Nanobody mutations against a cyanobacterial target

The target is a putative pterin-4-alpha-carbinolamine dehydratase from Cyanophyceae, possibly one domain of it: MSELLSEASIKEKISSLTDWDKIGTSLRRTKKLENFVEAIAFVNKLVEPAEVANHHPDISISYNKVTINLTTHDAGGLTQKDFDLAKVISQIE

The starting nanobody, numbered sequentially along its chain: QVQLVESGGGLVQAEGSLRLSCLVSGDIDVILLRGWYRQAPGKQREFVARIILGETIEYADSVRGRFTISKDNSKKTLYLQMGSLQPEDTAVYYCRLLTARSYWGQGTQVTVSS

In silico complex, binder last:
């Protein structure tokens, strides 16, 4: 069972997470790729991390831009799972 | 640079035991999966055991109850304790880490004689 993080913990963890914004109860990142082919290729690289973690981001694609939203719905906000996956995703090119 | 080095393989008689170790070197921030896989001659590499996010442990049906996966974060080492070994367990055993990419060791040979 994932535990909801306190606001103090979230503030600390966000400070080390440079490509993500806190939007309400979610983490959001938008990555711009060269074209649609590269955007799809990037999204495909997210599949295994998400499946292994059993934690799946909301993903939207607008031509060459991929927006990733992470939250823990069952907890009603951000948990360590969100931050762990965000860190991994930040390292995917 | 992340490197994985397996050790502990060898020749053992059926019903014997071995303990495999996988030493992880390099800086890794978040590890999604720590696992052991094996490949017997002429067969595809197959899943043996894994730890997901340091919490959930899963085993292949063929080894459940005989093998135990564990880790020691202070020693940066992943272990596979193999008991009740049978000739069909003969394979090269690989450790794997999944982060943003997959890292594999070079493998250690386990041979179980009848």
């Amino acid at each position: 069972m994932s535990e909801l993080l306190s606001e103090a913990s979230i503030k600390e963890k966000i400070s080390s997470l440079t490509d993500w914004d806190k939007i309400g109860t979610s983490l959001r990142r938008t990555k711009k790729l060269e074209n649609f082919v590269e955007a799809i290729a990037f999204v495909n690289k997210l599949v295994e991390p998400a499946e292994v973690a059993n934690h799946h981001p909301d993903i939207s694609i607008s031509y060459n831009k991929v927006t990733i939203n992470l939250t823990t719905h069952d907890a009603g906000g951000l948990t360590q799972k969100d931050f762990d996956l965000a860190k991994v995703i930040s390292q995917i090119e | 640079q992340v490197q994985l080095v397996e050790s502990g393989g060898g020749l053992v008689q059926a019903e014997g035991s071995l303990r495999l170790s996988c030493l992880v070197s390099g800086d890794i921030d978040v590890i999604l999966l720590r696992g052991w896989y094996r490949q017997a001659p002429g067969k595809q590499r197959e899943f043996v055991a894994r730890i997901i996010l340091g919490e959930t442990i899963e085993y292949a049906d063929s080894v459940r109850g005989r093998f135990t996966i564990s880790k020691d974060n202070s020693k940066k080492t992943l272990y596979l304790q193999m008991g009740s070994l049978q000739p069909e367990d003969t394979a090269v055993y690989y450790c794997r880490l999944l982060t943003a990419r997959s890292y594999w060791g070079q493998g250690t040979q386990v041979t179980v004689s009848s």

All structures and outcomes here are model predictions, and none has been checked by experiment.

1. What does L33->F do in the binder's CDR1, given that the starting design has no reliable placement on the target and so no known contacts? It comes out behind the start in the prediction. The placement stays uncertain, so no contact explains why the aromatic ring fares worse.

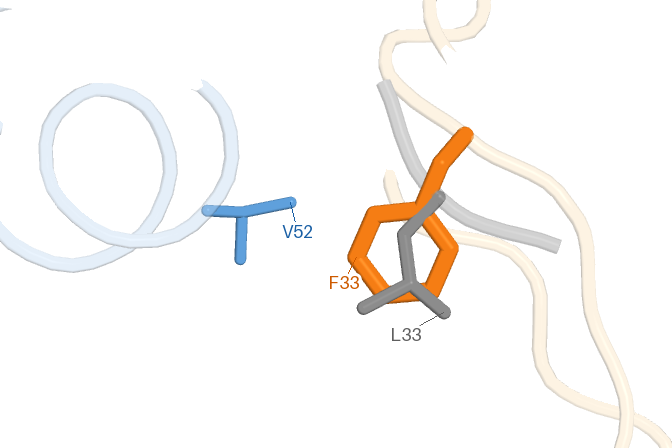
L33->F near target V52, with the old side chain gray, the new one orange and target residues blue. Only one of the repeated predictions is pictured each time, with dashes for its possible hydrogen bonds; only those that persist from model to model count as bonds in the text.

2. How about L33->I, which keeps the size of the same binder residue but moves its branch next to the backbone? This also scores below the start, with no dependable contacts. Since both hydrophobic replacements lose, leucine's particular shape may matter.

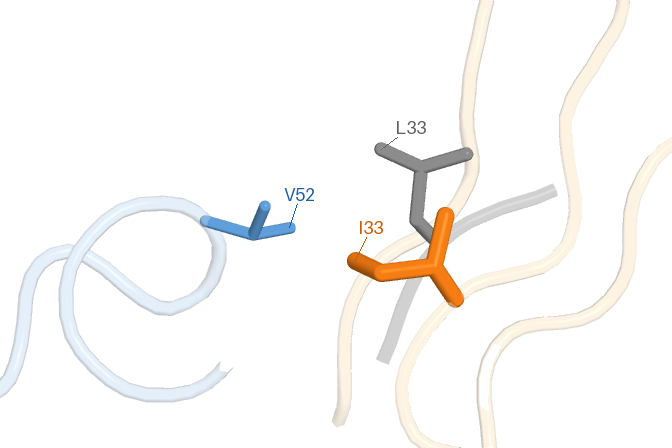
L33->I near target V52.

3. What happens with L98->I in the binder's CDR3, where the leucine has no established partner? The mutation is predicted to weaken binding. The complex remains unresolved, though the result suggests that hydrophobicity alone is not enough here.

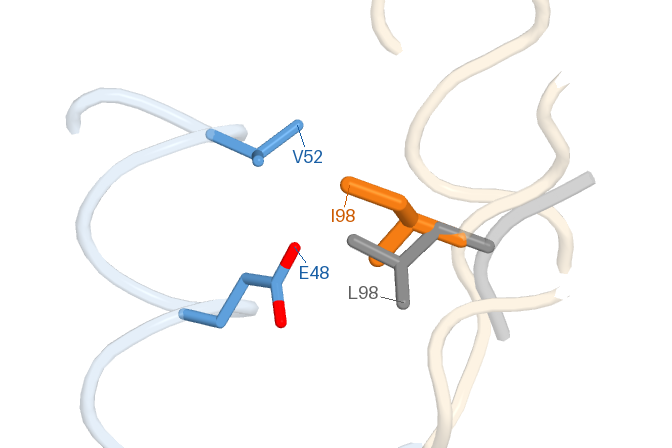
L98->I beside target E48 and V52.

4. What follows from L32->G, which removes a binder CDR1 side chain whose contacts are still unknown? The variant scores below the start and finds no clear position on the target. Glycine offers less nonpolar surface and loosens the backbone, and either could be costly.

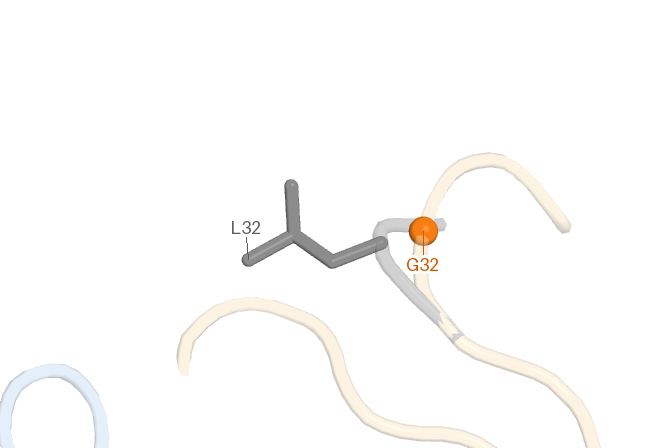
L32->G, with the old binder overlaid on the new pose and no target residue near enough to draw.

5. How does R96->Y fare, putting a neutral ring in place of a CDR3 arginine with no assigned contacts? It falls behind in the prediction. Losing the binder's positive charge here may matter, but the model is too unsure of the complex to show it.

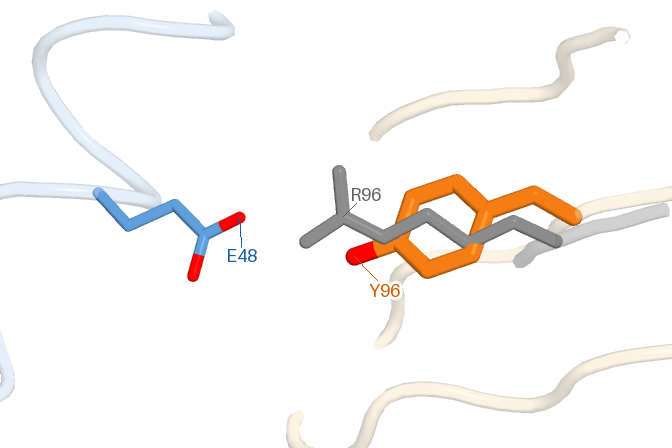
R96->Y near target E48.

6. What if L98->R adds a charge to CDR3, replacing the binder leucine whose partners remain undefined? Binding is predicted to weaken, and the placement is still unreliable. Arginine, like isoleucine, may be a poor substitute for the shape of leucine.

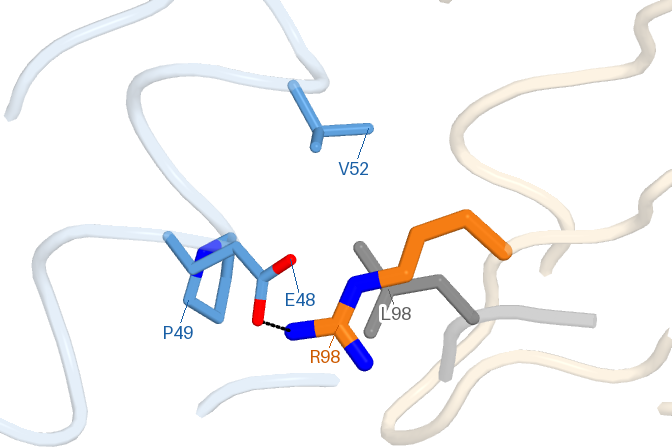
L98->R beside target E48, P49 and V52.

7. What is the effect of D29->N, which neutralizes a binder CDR1 aspartate with no known contacts? It scores below the start, again without a trustworthy interface. The two side chains are nearly the same size, which points tentatively to a role for the negative charge.

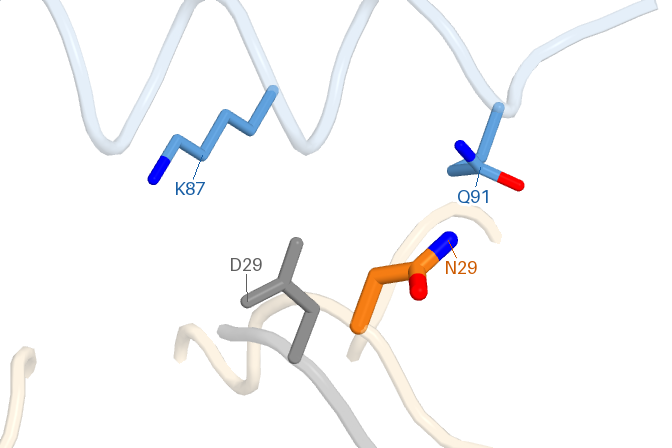
D29->N near target K87 and Q91.

8. And D29->W, which exchanges that same aspartate for a large aromatic group? The prediction puts it behind the start, with no firm contacts to inspect. Both replacements remove the acid, a plausible common cause.

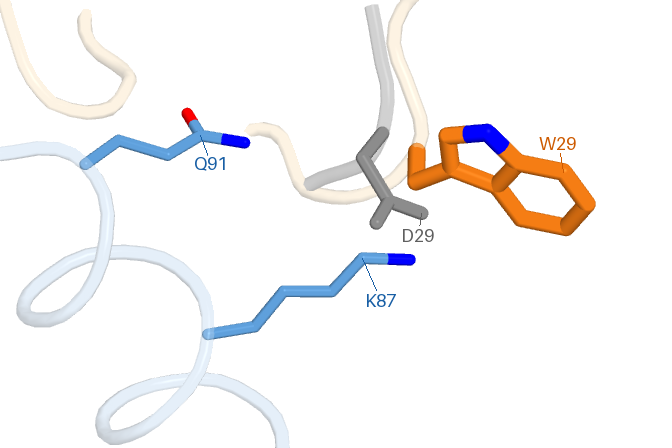
D29->W near target K87 and Q91.

9. In the binder's CDR2, what does I52->H do to a position with no established contacts? It is predicted to weaken binding. The docking remains doubtful, so it is only a guess that a rigid, polar ring suits this site poorly.

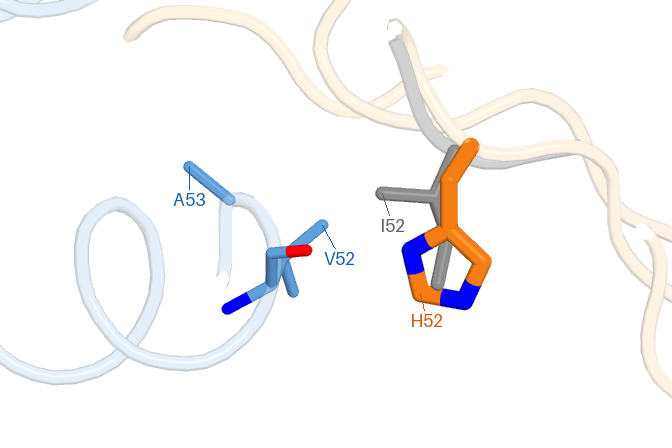
I52->H beside target V52 and A53.

10. How does R96->P turn out, with proline replacing the binder arginine whose partner is still unknown? It scores below the start and yields no reliable complex. Like tyrosine, proline gives up the charge, and it may also distort the backbone at the base of CDR3.

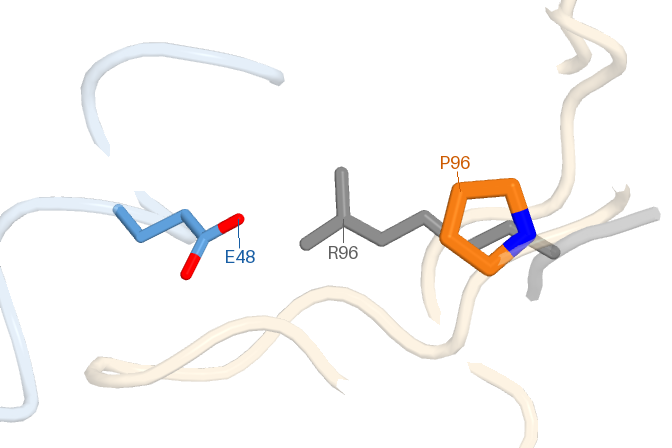
R96->P near target E48.

11. What comes of I52->M, a longer, unbranched replacement for the binder isoleucine with no defined contacts? It comes out ahead in the prediction and becomes the best design so far. The nanobody now has a credible placement, with its M52 just grazing target V52. A flexible, nonpolar chain may fit there more easily than isoleucine or histidine, although so light a contact hardly explains the gain.

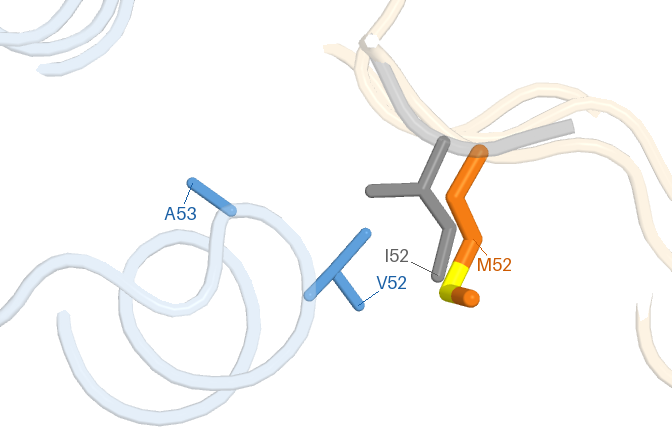
I52->M beside target V52 and A53.

12. With M52 retained, what does S102->G do to a binder CDR3 serine that only brushes target E48? It scores far below the best design so far, and the placement becomes uncertain again. The small lost contact does not account for this, but glycine may leave the loop too mobile.

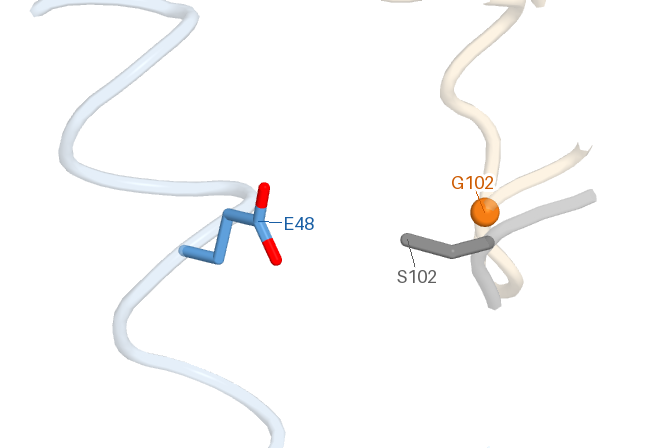
S102->G near target E48.

13. What about L98->K, now that the binder's leucine is seen resting against target E48 and V52? Binding is predicted to weaken sharply, and no reliable interface survives. Lysine could in principle pair with E48, but it probably covers V52 poorly. With isoleucine and arginine also behind, the site seems to favor leucine's nonpolar shape.

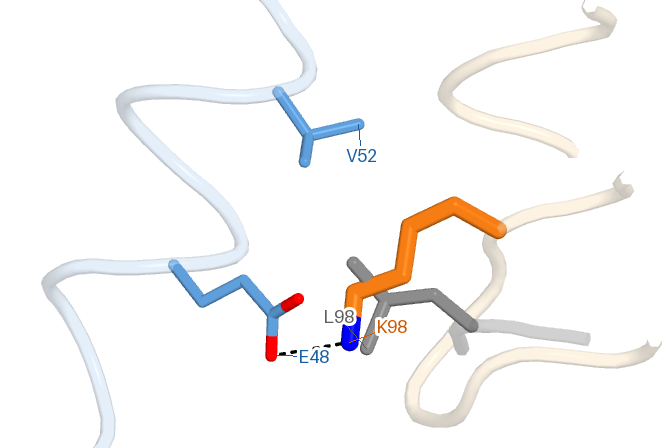
L98->K beside target E48 and V52.

14. How does L32->D fare, where the binder's leucine lies against target P49 and V88? It comes out far behind in the prediction, and the model can no longer place the nanobody with confidence. Aspartate would have to shed water to sit on this nonpolar patch, and, like glycine, it probably cannot replace the leucine's packing.

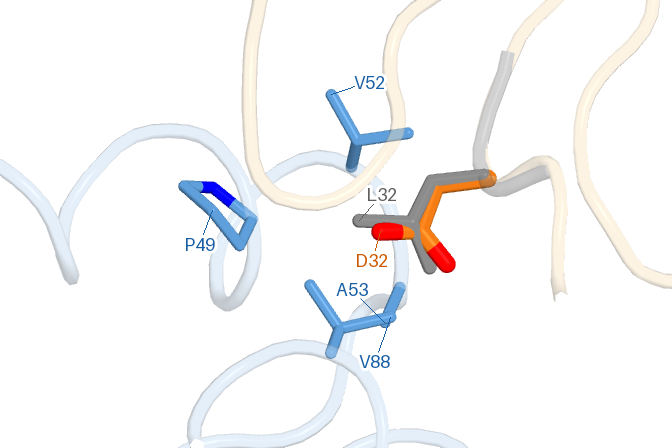
L32->D overlaid on the earlier design's pose, with target P49, V52, A53 and V88.

15. What happens with T99->I, at a binder CDR3 threonine that lightly touches target P49 and V88? It scores far below the best design so far and loses its defined placement. Isoleucine is bulkier and has no hydroxyl, so crowding or the loss of polarity could be responsible.

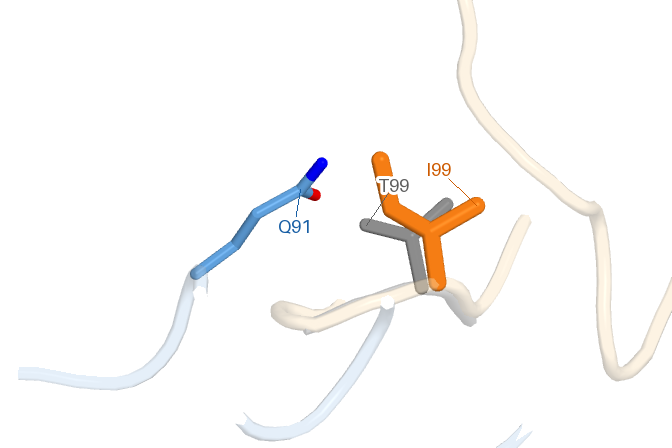
T99->I overlaid on the earlier design's pose, near target Q91.

16. And T99->S, which trims a methyl group from that threonine at the edge of target P49 and V88? It is predicted to strengthen binding greatly and joins M52 in the best design so far. Binder S99 keeps both light contacts and also grazes target Q91, too little to explain such a gain. Taken with the isoleucine result, this suggests that a small polar residue lets the loop settle closer to the target.

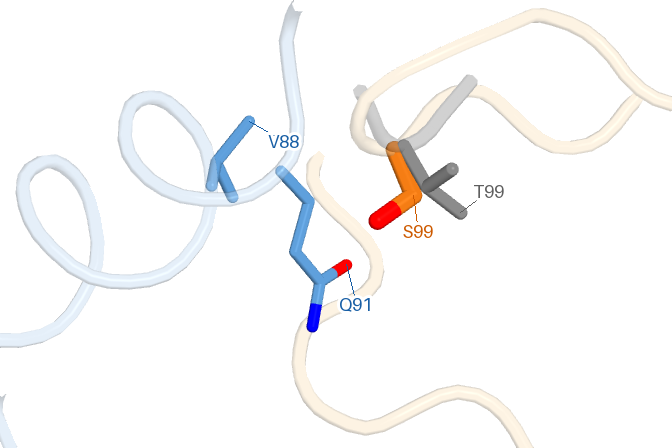
T99->S beside target V88 and Q91.

17. In the design carrying M52 and S99, what does L32->V do to the binder leucine that sits on target P49 and V88? It comes out behind in the prediction. The valine packs against target V52, A53 and V88 but no longer against P49. Leucine's longer reach across this nonpolar patch appears valuable, in keeping with the glycine and aspartate results.

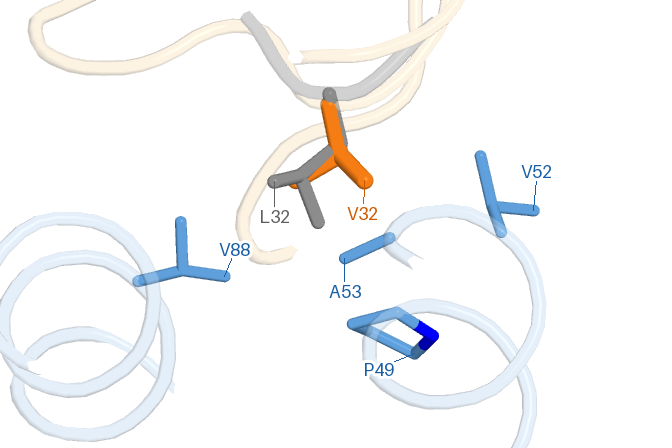
L32->V among target P49, V52, A53 and V88.

18. What is the effect of A100->V, where the binder's CDR3 alanine nestles against target Q91 and I92? It scores far below the best design so far, leaving the complex poorly defined. The alanine is already in close contact, so there may be no room for valine's extra methyl groups.

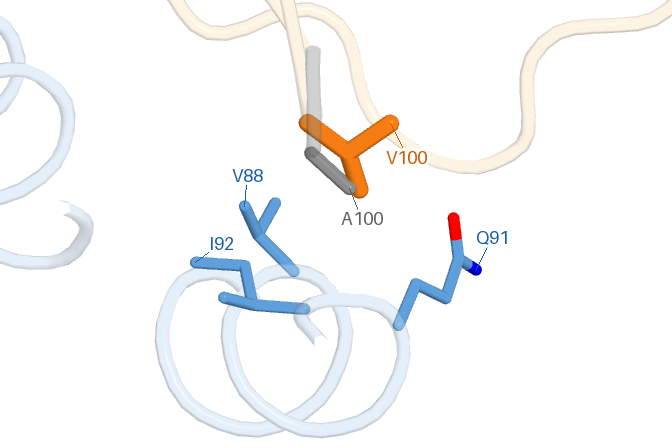
A100->V beside target V88, Q91 and I92.

19. How does L53->Y fare in CDR2, where the binder's leucine leans on target D84? It is predicted to strengthen binding and is kept. Y53 packs against target A53, K81 and D84 and forms a hydrogen bond to D84, while binder L32 gains contact with target V52. Tyrosine probably suits this mixed surface because its ring covers nonpolar atoms while its hydroxyl can engage a carboxylate.

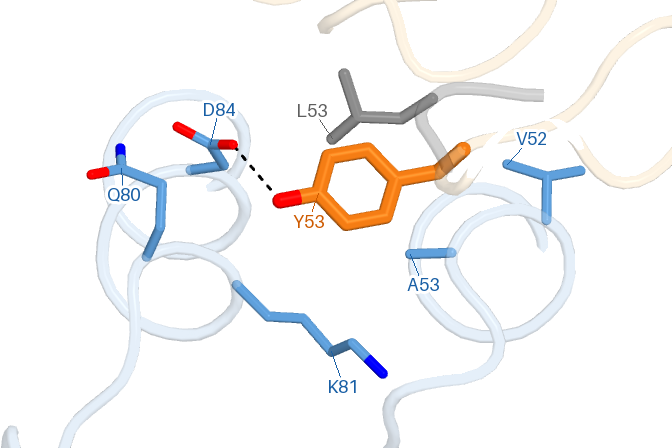
L53->Y among target V52, A53, Q80, K81 and D84.

The best design overall carries I52->M, T99->S and L53->Y, scores far above the start and has a confidently predicted interface: QVQLVESGGGLVQAEGSLRLSCLVSGDIDVILLRGWYRQAPGKQREFVARIMYGETIEYADSVRGRFTISKDNSKKTLYLQMGSLQPEDTAVYYCRLLSARSYWGQGTQVTVSS

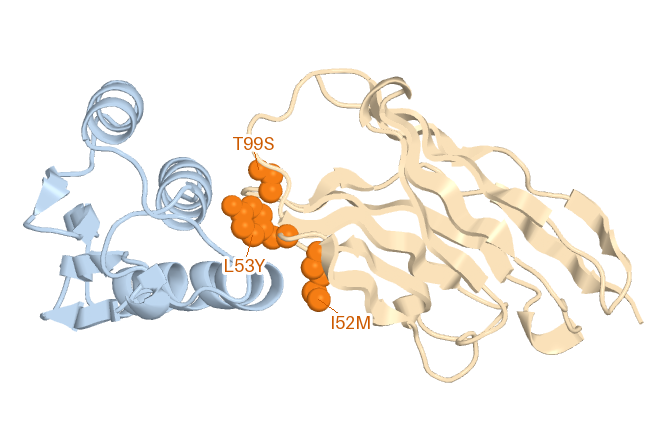
The final complex, with the target pale blue, the binder pale orange and the side chains that differ from the start as orange spheres.

The predictions favor a binder that covers the target's nonpolar helical patch at P49, V52 and V88 with well-fitted aliphatic side chains. Binder L32 spans that patch, L33 and M52 meet V52, and L98 lies against V52 and E48. Binder V30, which was never varied, packs against target D84, K87 and V88.

Around the patch, the predictions favor complementary polar groups. Binder D29 forms a salt bridge with target K87, and binder R96 with target E48, which may explain why their uncharged replacements fell behind. Binder Y53 supplies both packing and a hydrogen bond at target D84. Near target Q91 and I92, small residues do best, with serine at binder position 99 and alanine at 100.

The changes to avoid, by these predictions, are charges at binder positions 32 and 98, shortening L32, reshaping L33 or L98, histidine at 52, removing the charge at 29 or 96, extra bulk at 99 or 100, and glycine at 102.